# Editing a minibinder against an Activator of Hsp90 ATPase 1 family protein

The target is an Activator of Hsp90 ATPase 1 family protein from Hyphomicrobiales.

Target sequence: MLDARQTRSLTTEKDLEHPIEAVWRAMTDSEWLAVWFFPNDVEPVVGHKFTIWSRPIERWDGEFKCQVLAVEPGRMLRFRWSGGDDELKGFGRYIDTTVTWTISQLPNGGTHFVFVQEGIDAAATADAVYDVMLKGSQSVLNSLAKRLPDLIEHGA

Starting binder: MLDEEKEEIVEMLKEVVKENGVDVEDESEVYAEMWEEVADEDNPLNFLEAEEIFLEVIERLKQ

Modelled complex:
């Protein structure tokens, strides 16, 4: 039994109007991903280590150290998202989480996107901080939905 | 995003946080308030853009 003691997870879902192929590219092409998520150098290859570039601050260089854990082309990308400074409590605080993005085709030809982030330290993460993480995940899925038409037509 | 558009968002958020009485030392509450306000259907932000704006707002509120 693991009752999620010491960890929490978040789940955010959104229906997108675009087909699986476009959404998959938006998740795995680092230039497309940067438009709606973060600057990064992801590649959809199991074991690939990559960086997510956040804003540097005095105590932290702004670099999340990530690694691709699983890839199911056109269906799922899972990666470790780790970094931050263990003395910070707000922006730049230490995290070591696992993100799973899962996509599936809707009957109307669009795509259902599920964003799960697990391993959020429950003792170190006040409810208000958890709410911030949840709202941020919702906001970037909204950004993906709004940016996809231009990405498809013009590229990143 | 244009520097002038960024400045307008920073000033708007600063004023909203002040008007809503959010304690600037409670950064999670400030961040939650700011996410609520920037849910803008016309100009969606990526995480980096949002972080830059939010950190600037917090810095100005603490001055």

All structures and effects on binding here are computed predictions, not measurements.

## 1. Helices and loop

Problem: The binder's Val38 has no steady contact, loop residue Pro44 rests on the target's Ser143 and Lys146, and Leu48 meets target Pro39, Ser54 and Arg55. What does V38I + P44A + L48Y do?

Solution: The mutant ranks better and becomes the running best. Tyr48 also reaches target Trp53, while Ala44 makes backbone hydrogen bonds to target Ser143 and Arg147. Either change could help; Ile38 stays out of contact.

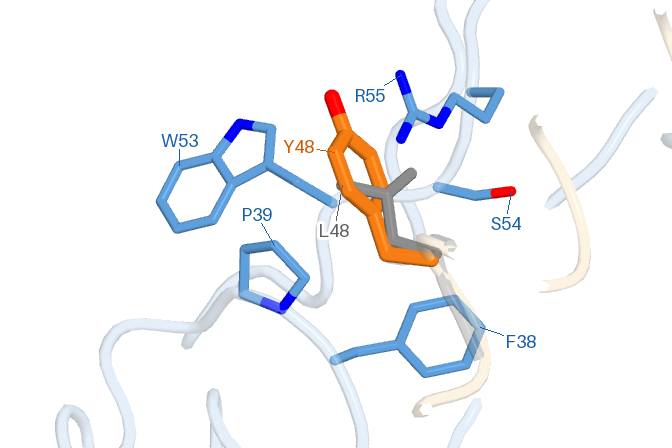
L48Y by target Pro39, Trp53, Ser54 and Arg55, with the old side chain gray, the new one orange and target residues blue. In every panel, a dashed line is a polar contact in that particular model; the text counts only contacts that most of the models share.

## 2. Two tryptophans

Problem: Binder Ser28 touches target Ala128, while binder Phe47, in helix 3, sits against target Phe37, Phe38, Gly136 and Val140. How does S28W + F47W fare?

Solution: Predicted affinity is about the same, so the running best stays. Trp47 adds target Trp81 and Met133, and Trp28 spreads over target Gly90, Arg93, Val129 and Val132. The rings fit, but extra contact brings no clear gain.

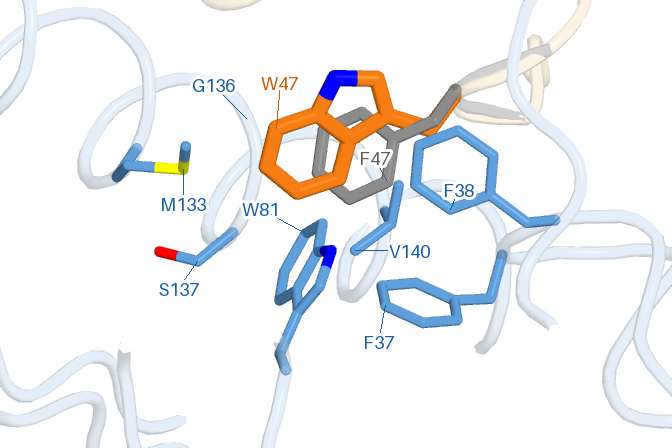
F47W among target Phe37, Phe38, Trp81 and Met133.

## 3. Entering helix 3

Problem: Binder Phe47 and Tyr48 cover the target's Phe37–Pro39 stretch, Leu45 makes a backbone hydrogen bond to target Ser143, and Val22 has no steady partner. What follows from V22I + L45V + F47P + Y48R?

Solution: This one ranks worse. Pro47 loses the backbone hydrogen bond to target Phe37, plausibly because proline has no amide hydrogen. Arg48 also puts positive charge beside target Arg55.

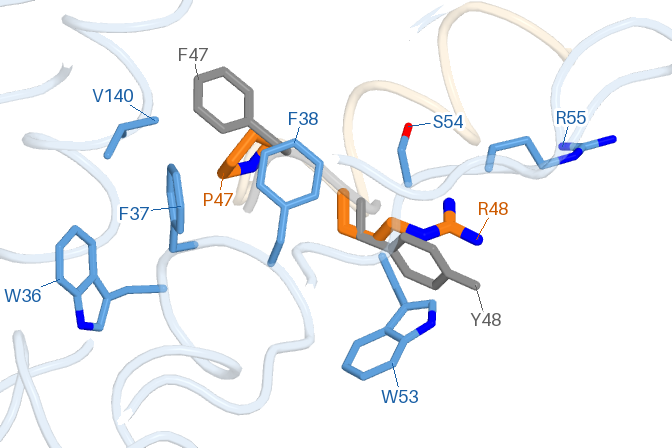
Y48R and F47P near target Phe37, Phe38 and Arg55.

## 4. Smaller side chains

Problem: In the binder, Glu27 grazes target Gly90 and Phe91, Glu36 forms a salt bridge with target Lys135, and Phe54 leans on target Phe91. What happens with E27A + E36D + F54V?

Solution: Predicted affinity is far lower, and the binder docks differently. Ala27 and Asp36 have no steady partners, and Val54 meets target Val132 instead. Losing the aromatic pairing with Phe91 may contribute.

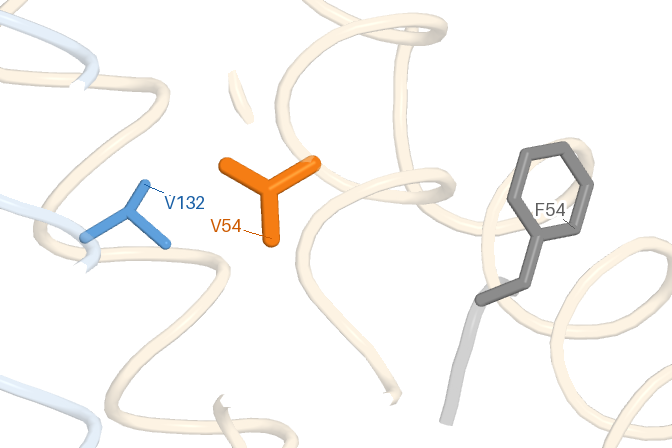
F54V near target Val132, with the old binder laid onto the new pose.

## 5. Loop and helix 3

Problem: Binder Asn43 and Leu45 hydrogen-bond around target Ser143, while binder Tyr48 and Leu55 flank target Arg55. Where does N43S + L45A + Y48F + L55M rank?

Solution: Far worse, and the model finds no reliable placement for the binder. Without contacts to inspect, no single edit can be blamed.

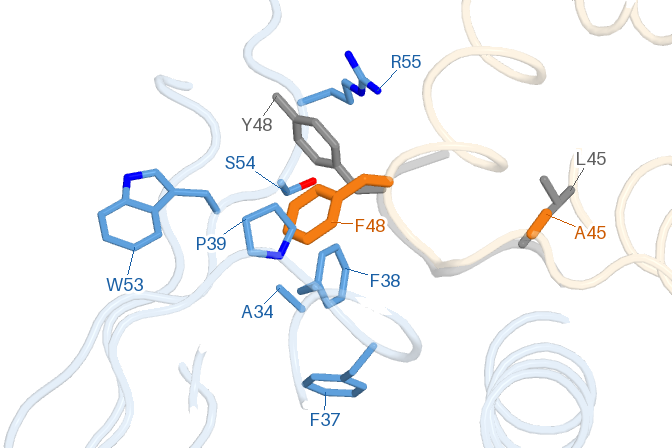
Y48F and L45A near target Phe37, Pro39 and Arg55, with the mutant laid onto the earlier pose.

## 6. A pair of loop residues

Problem: Binder Asn43 hydrogen-bonds to the backbone of target Ser139 and Ser143, and binder Leu45 makes a backbone bond to Ser143. What is the effect of N43L + L45V?

Solution: The pair is predicted to stabilize the complex and joins the running best. Val45 keeps its bond, Leu43 only brushes Ser143, and binder Ala44 now packs against that serine. Several hydrogen bonds disappear, so the contacts do not readily explain the gain.

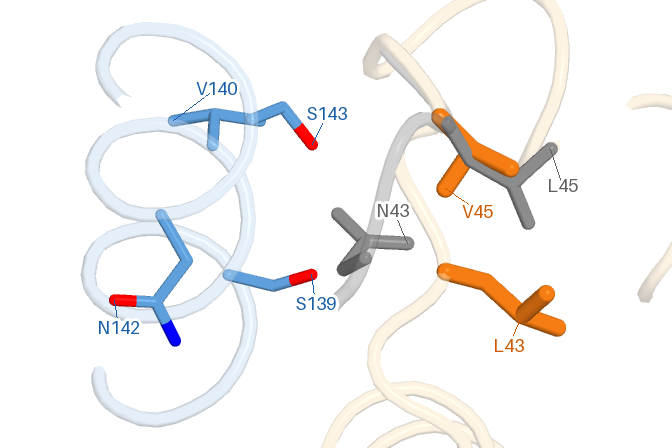
N43L and L45V beside target Ser139, Asn142 and Ser143.

## 7. Asparagine and glutamate

Problem: Binder Asn46 hydrogen-bonds to the target's Ala34 backbone and touches its Trp36 and Phe37. Binder Glu51 bonds to target Ser54 between Phe38 and Phe91. How does N46S + E51L compare?

Solution: It ranks far worse. Ser46 retains only the Trp36 contact, and Leu51 still packs but cannot bond to Ser54. These polar links probably help position the binder on an otherwise greasy patch.

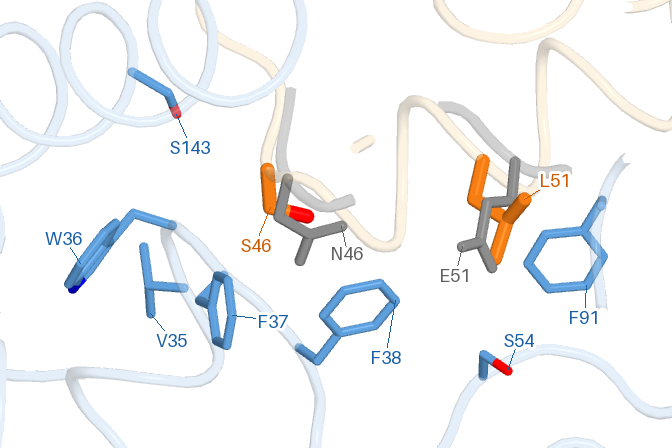
N46S and E51L near target Trp36, Phe38, Ser54 and Phe91.

## 8. Three acidic residues

Problem: Binder Asp42 and Glu52 form salt bridges with target Lys146 and Arg55, respectively, and binder Glu51 bonds to target Ser54. What comes of D42E + E51Q + E52M?

Solution: Predicted affinity drops sharply. Glu42 loses steady contact, Met52 merely rests on Arg55, and Gln51 bonds to the Arg55 backbone instead of Ser54. The lost charge pairing is a likely cost.

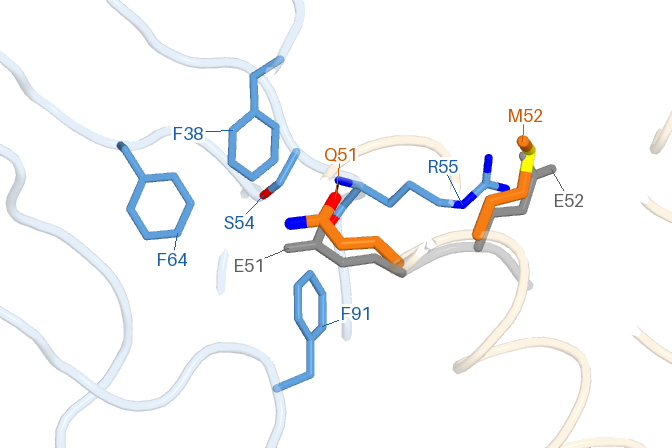
E51Q and E52M beside target Phe38, Ser54, Arg55 and Phe91.

## 9. Across the interface

Problem: Binder Ser28 touches target Ala128, Glu36 pairs with target Lys135, Ala44 lies on target Ser143 and Lys146, and Glu51 contacts target Phe38, Ser54 and Phe91. What about S28Q + E36A + A44P + E51D?

Solution: The mutant ranks worse, although Gln28 gains bonds to the target backbone at Lys89 and Ala124. The Lys135 salt bridge and the packing at binder position 44 go, and the shorter Asp51 misses Phe38. These losses may outweigh the additions.

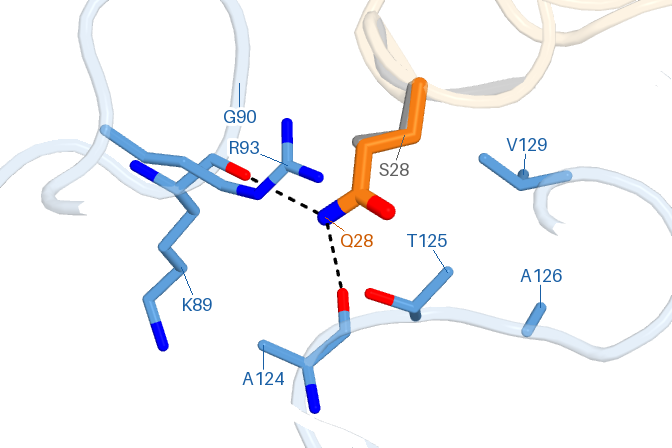
S28Q near target Lys89, Arg93, Ala124 and Val129, with the old binder laid onto the new pose.

## 10. Leucine and methionine

Problem: Binder Glu36, in helix 2, both packs against and charge-pairs with target Lys135, while binder Leu55 touches target Phe91. Does E36L + L55M change the ranking?

Solution: Not appreciably, and the running best stands. Leu36 still lies along Lys135, and Met55 touches target Arg55 as well as Phe91. The salt bridge seems dispensable when packing remains, unless Met55 compensates.

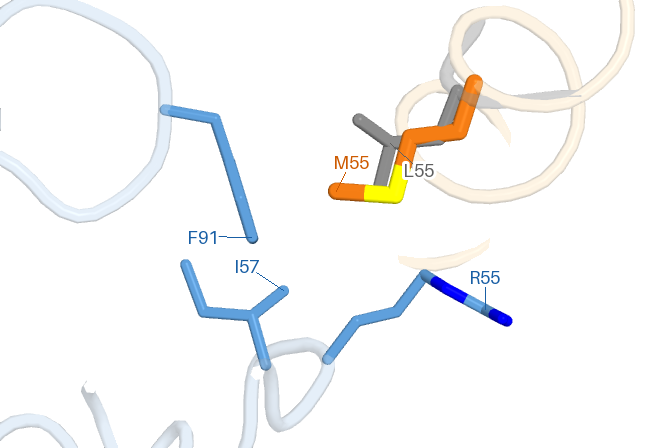
L55M by target Arg55, Ile57 and Phe91.

## 11. Aspartate and proline

Problem: Binder Ser28 rests on target Ala128, and binder Phe47 shares a backbone hydrogen bond with target Phe37. How does S28D + F47P perform?

Solution: It is predicted to destabilize the complex. Asp28 gains a salt bridge with target Arg93, but Pro47 again lacks the Phe37 bond, and binder Asn46 lets go of target Ala34. Proline, common to mutants 3 and 11, is the likelier cause.

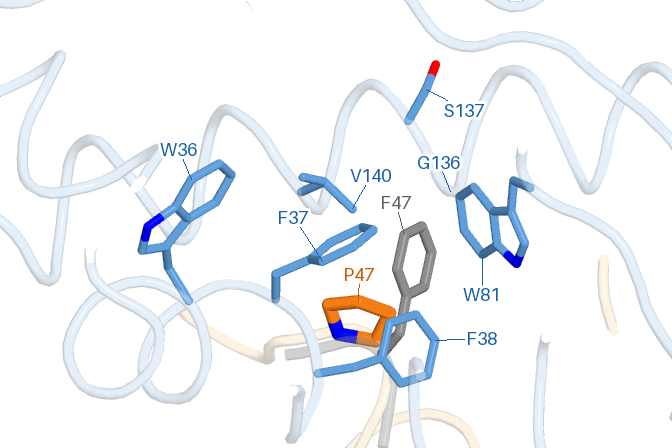
F47P among target Phe37, Phe38, Gly136 and Val140.

## 12. Moving an aromatic ring

Problem: Binder Trp35 lies across Lys135, Gly136 and Ser139 of a target helix, and binder Leu55 meets target Phe91. What does W35A + L55F yield?

Solution: Predicted affinity is lower. Ala35 touches target Val132 and Lys135 but leaves Gly136 and Ser139, while Phe55 adds target Arg55. Glycine leaves a flat spot on a helix, which a broad ring probably covers better than a methyl group.

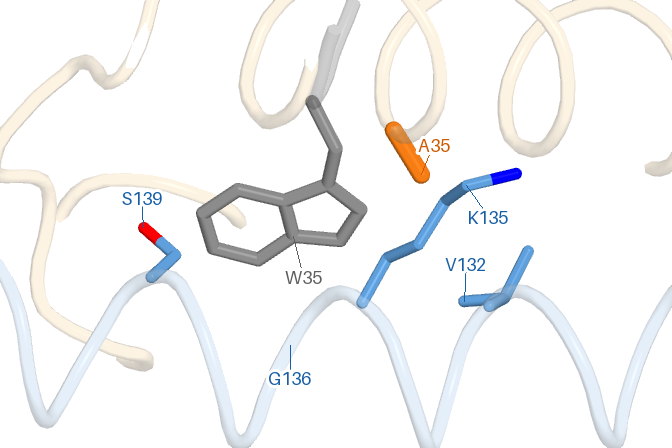
W35A facing target Val132, Lys135, Gly136 and Ser139.

## 13. Loop polarity

Problem: Binder Leu43 skims target Ser143, Val45 makes a backbone bond to it, and Asn46 bonds to target Ala34. What is predicted for L43E + V45S + N46I?

Solution: A far worse rank, with no dependable docking. Isoleucine cannot make asparagine's side-chain hydrogen bond, which may matter, though the other edits could share responsibility.

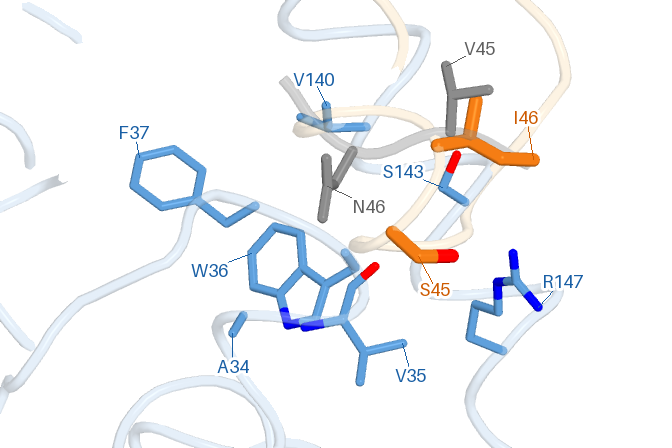
N46I and V45S near target Ala34, Trp36 and Ser143, with the mutant laid onto the earlier pose.

## 14. Size and charge

Problem: Binder Val45 bonds to target Ser143, Phe47 nestles against target Phe37 and Phe38, and Glu52 pairs with target Arg55. How does V45A + F47L + E52K turn out?

Solution: It is predicted to destabilize the complex greatly, and the binder shifts. Ala45 keeps its bond, but Leu47 loses target Phe37 and Gly136, and Lys52 faces Arg55 with like charge. Poorer filling and repulsion are both plausible.

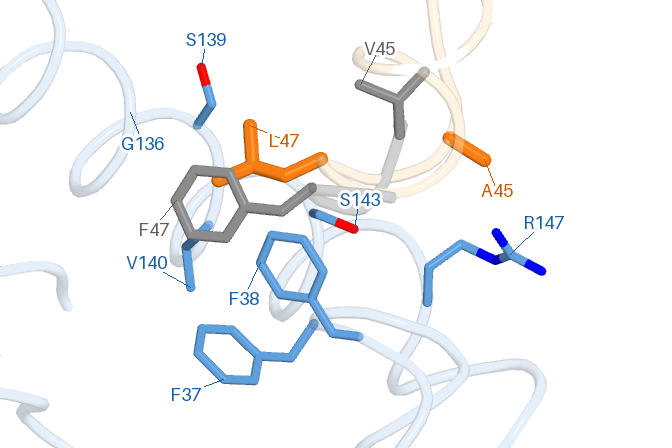
F47L and V45A near target Phe37, Phe38, Val140 and Ser143.

## 15. Long, flexible side chains

Problem: Binder Tyr31 sits on target Val132, and binder Ala44 tucks against target Ser143 and Lys146 with a backbone bond to Arg147. Where does Y31K + A44M land?

Solution: Far below the running best in predicted affinity. Lys31 trades Val132 for target Phe91, and Met44 keeps only Lys146. The loop may lack room for methionine, or Val132 may need its aromatic cover.

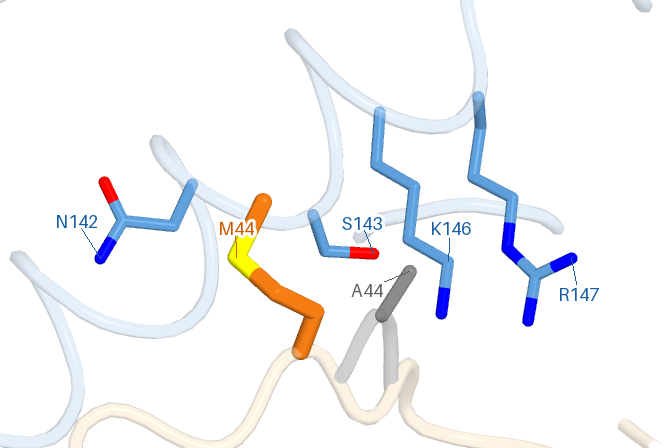
A44M beside target Ser143, Lys146 and Arg147.

## 16. Helices 2 and 3

Problem: Binder Ser28 and Tyr31 touch target Ala128 and Val132, respectively, Glu29 has no steady partner, and Glu52 pairs with target Arg55. What does S28D + E29A + Y31F + E52D bring?

Solution: The mutant ranks better and takes over as the running best. Asp28 forms a salt bridge with target Arg93, while Phe31 and Asp52 keep their partners. Binder Trp35 now bonds to the Val132 backbone, and binder Phe47 reaches target Trp81. The added charge pair and closer fit may both help, though no edit is isolated.

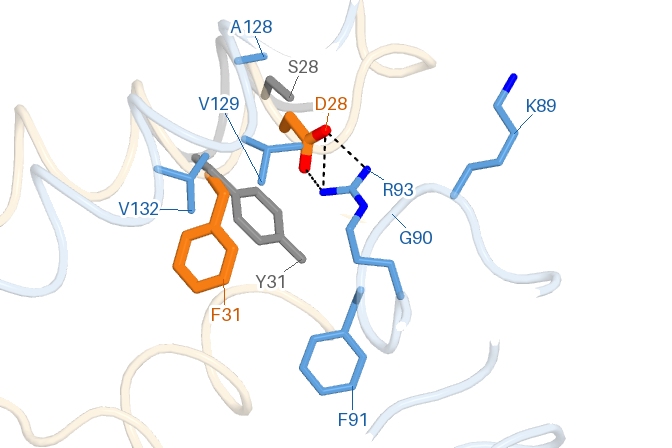
S28D and Y31F near target Arg93, Ala128 and Val132.

## 17. Around the aromatic patch

Problem: Binder Ala44 meets target Ser143 and Lys146, Asn46 bonds to target Ala34, Tyr48 covers target Pro39, Ser54 and Arg55, and Phe54 touches target Phe91. How does A44E + N46L + Y48V + F54W rank?

Solution: Far worse, and the complex has no trustworthy predicted arrangement. As in mutants 7 and 13, Asn46 is replaced, hinting at its importance, but never on its own.

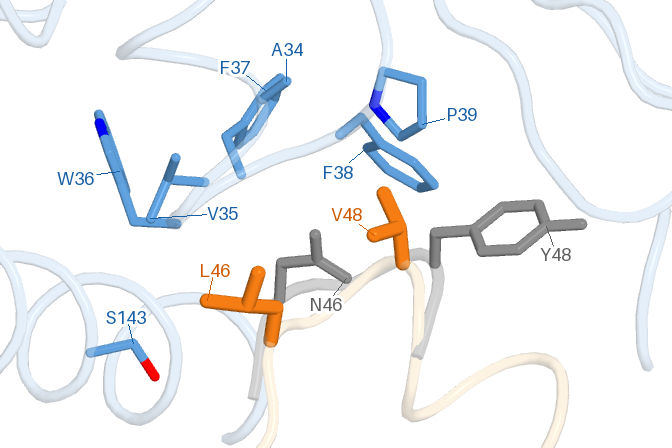
N46L and Y48V near target Ala34, Phe37 and Pro39, with the mutant laid onto the earlier pose.

## 18. Edges of the interface

Problem: Binder Glu27 grazes target Gly90 and Phe91, Asp28 pairs with target Arg93, Leu43 brushes target Asn142 and Ser143, and Phe54 packs against target Phe91. What results from E27K + D28Q + L43Y + F54Q?

Solution: Predicted affinity is much lower. Gln28 touches target Gly90 and Val129 without the salt bridge, and the other new residues make no steady contact. Losing the Arg93 pairing and the ring against Phe91 probably both hurt.

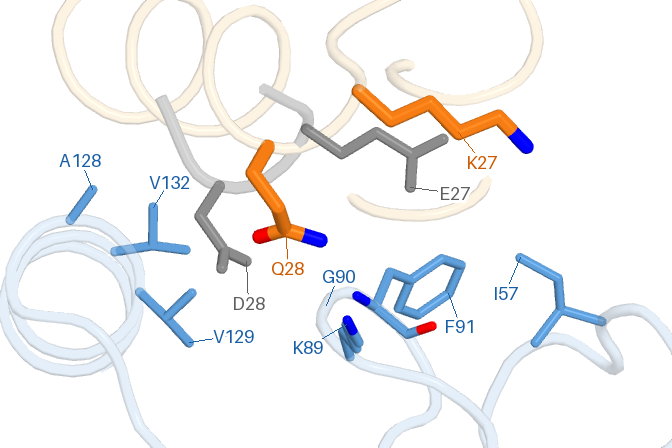
D28Q and E27K near target Gly90, Phe91 and Val129.

## What the predictions favor

The overall best is mutant 16, which also carries the edits of mutants 1 and 6 and ranks far better than the start.

Final binder: MLDEEKEEIVEMLKEVVKENGVDVEDEDAVFAEMWEEIADEDLAVNFYEAEDIFLEVIERLKQ

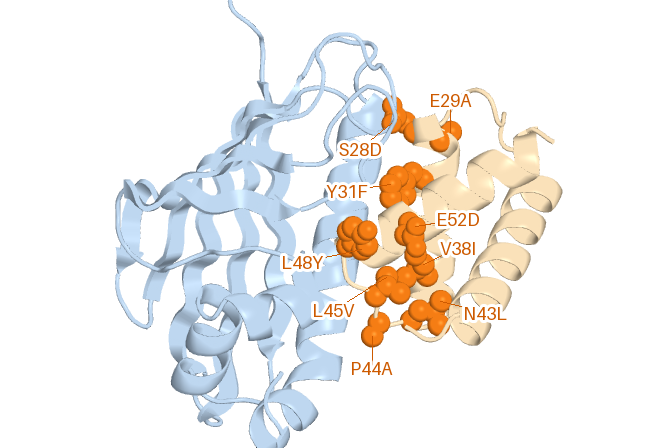
The final complex, with the target pale blue, the binder pale orange and side chains that differ from the start as orange spheres.

The predictions favor a large aromatic at binder position 47, packed among target Phe37, Phe38, Trp81 and Val140, with its backbone free to bond to Phe37. Binder Phe31 and Trp35 cover the target helix from Val132 to Ser139, Tyr48 covers target Pro39, and Phe54 and Leu55 meet target Phe91.

Around these belong well-placed polar groups: binder Asn46 for the target's Ala34 backbone, Glu51 for target Ser54, and acids at binder positions 28, 42 and 52 for target Arg93, Lys146 and Arg55. Compact Ala44 and Val45 suit the loop beside target Ser143, while binder position 36 appears to accept glutamate or leucine.

Since edits always came in groups, the cautions are inferences. At binder positions, avoid proline or leucine at 47, replacing Asn46 or Glu51, bulk at 44, loss of the rings at 31, 35 and 54, and positive charge facing the target's Arg55.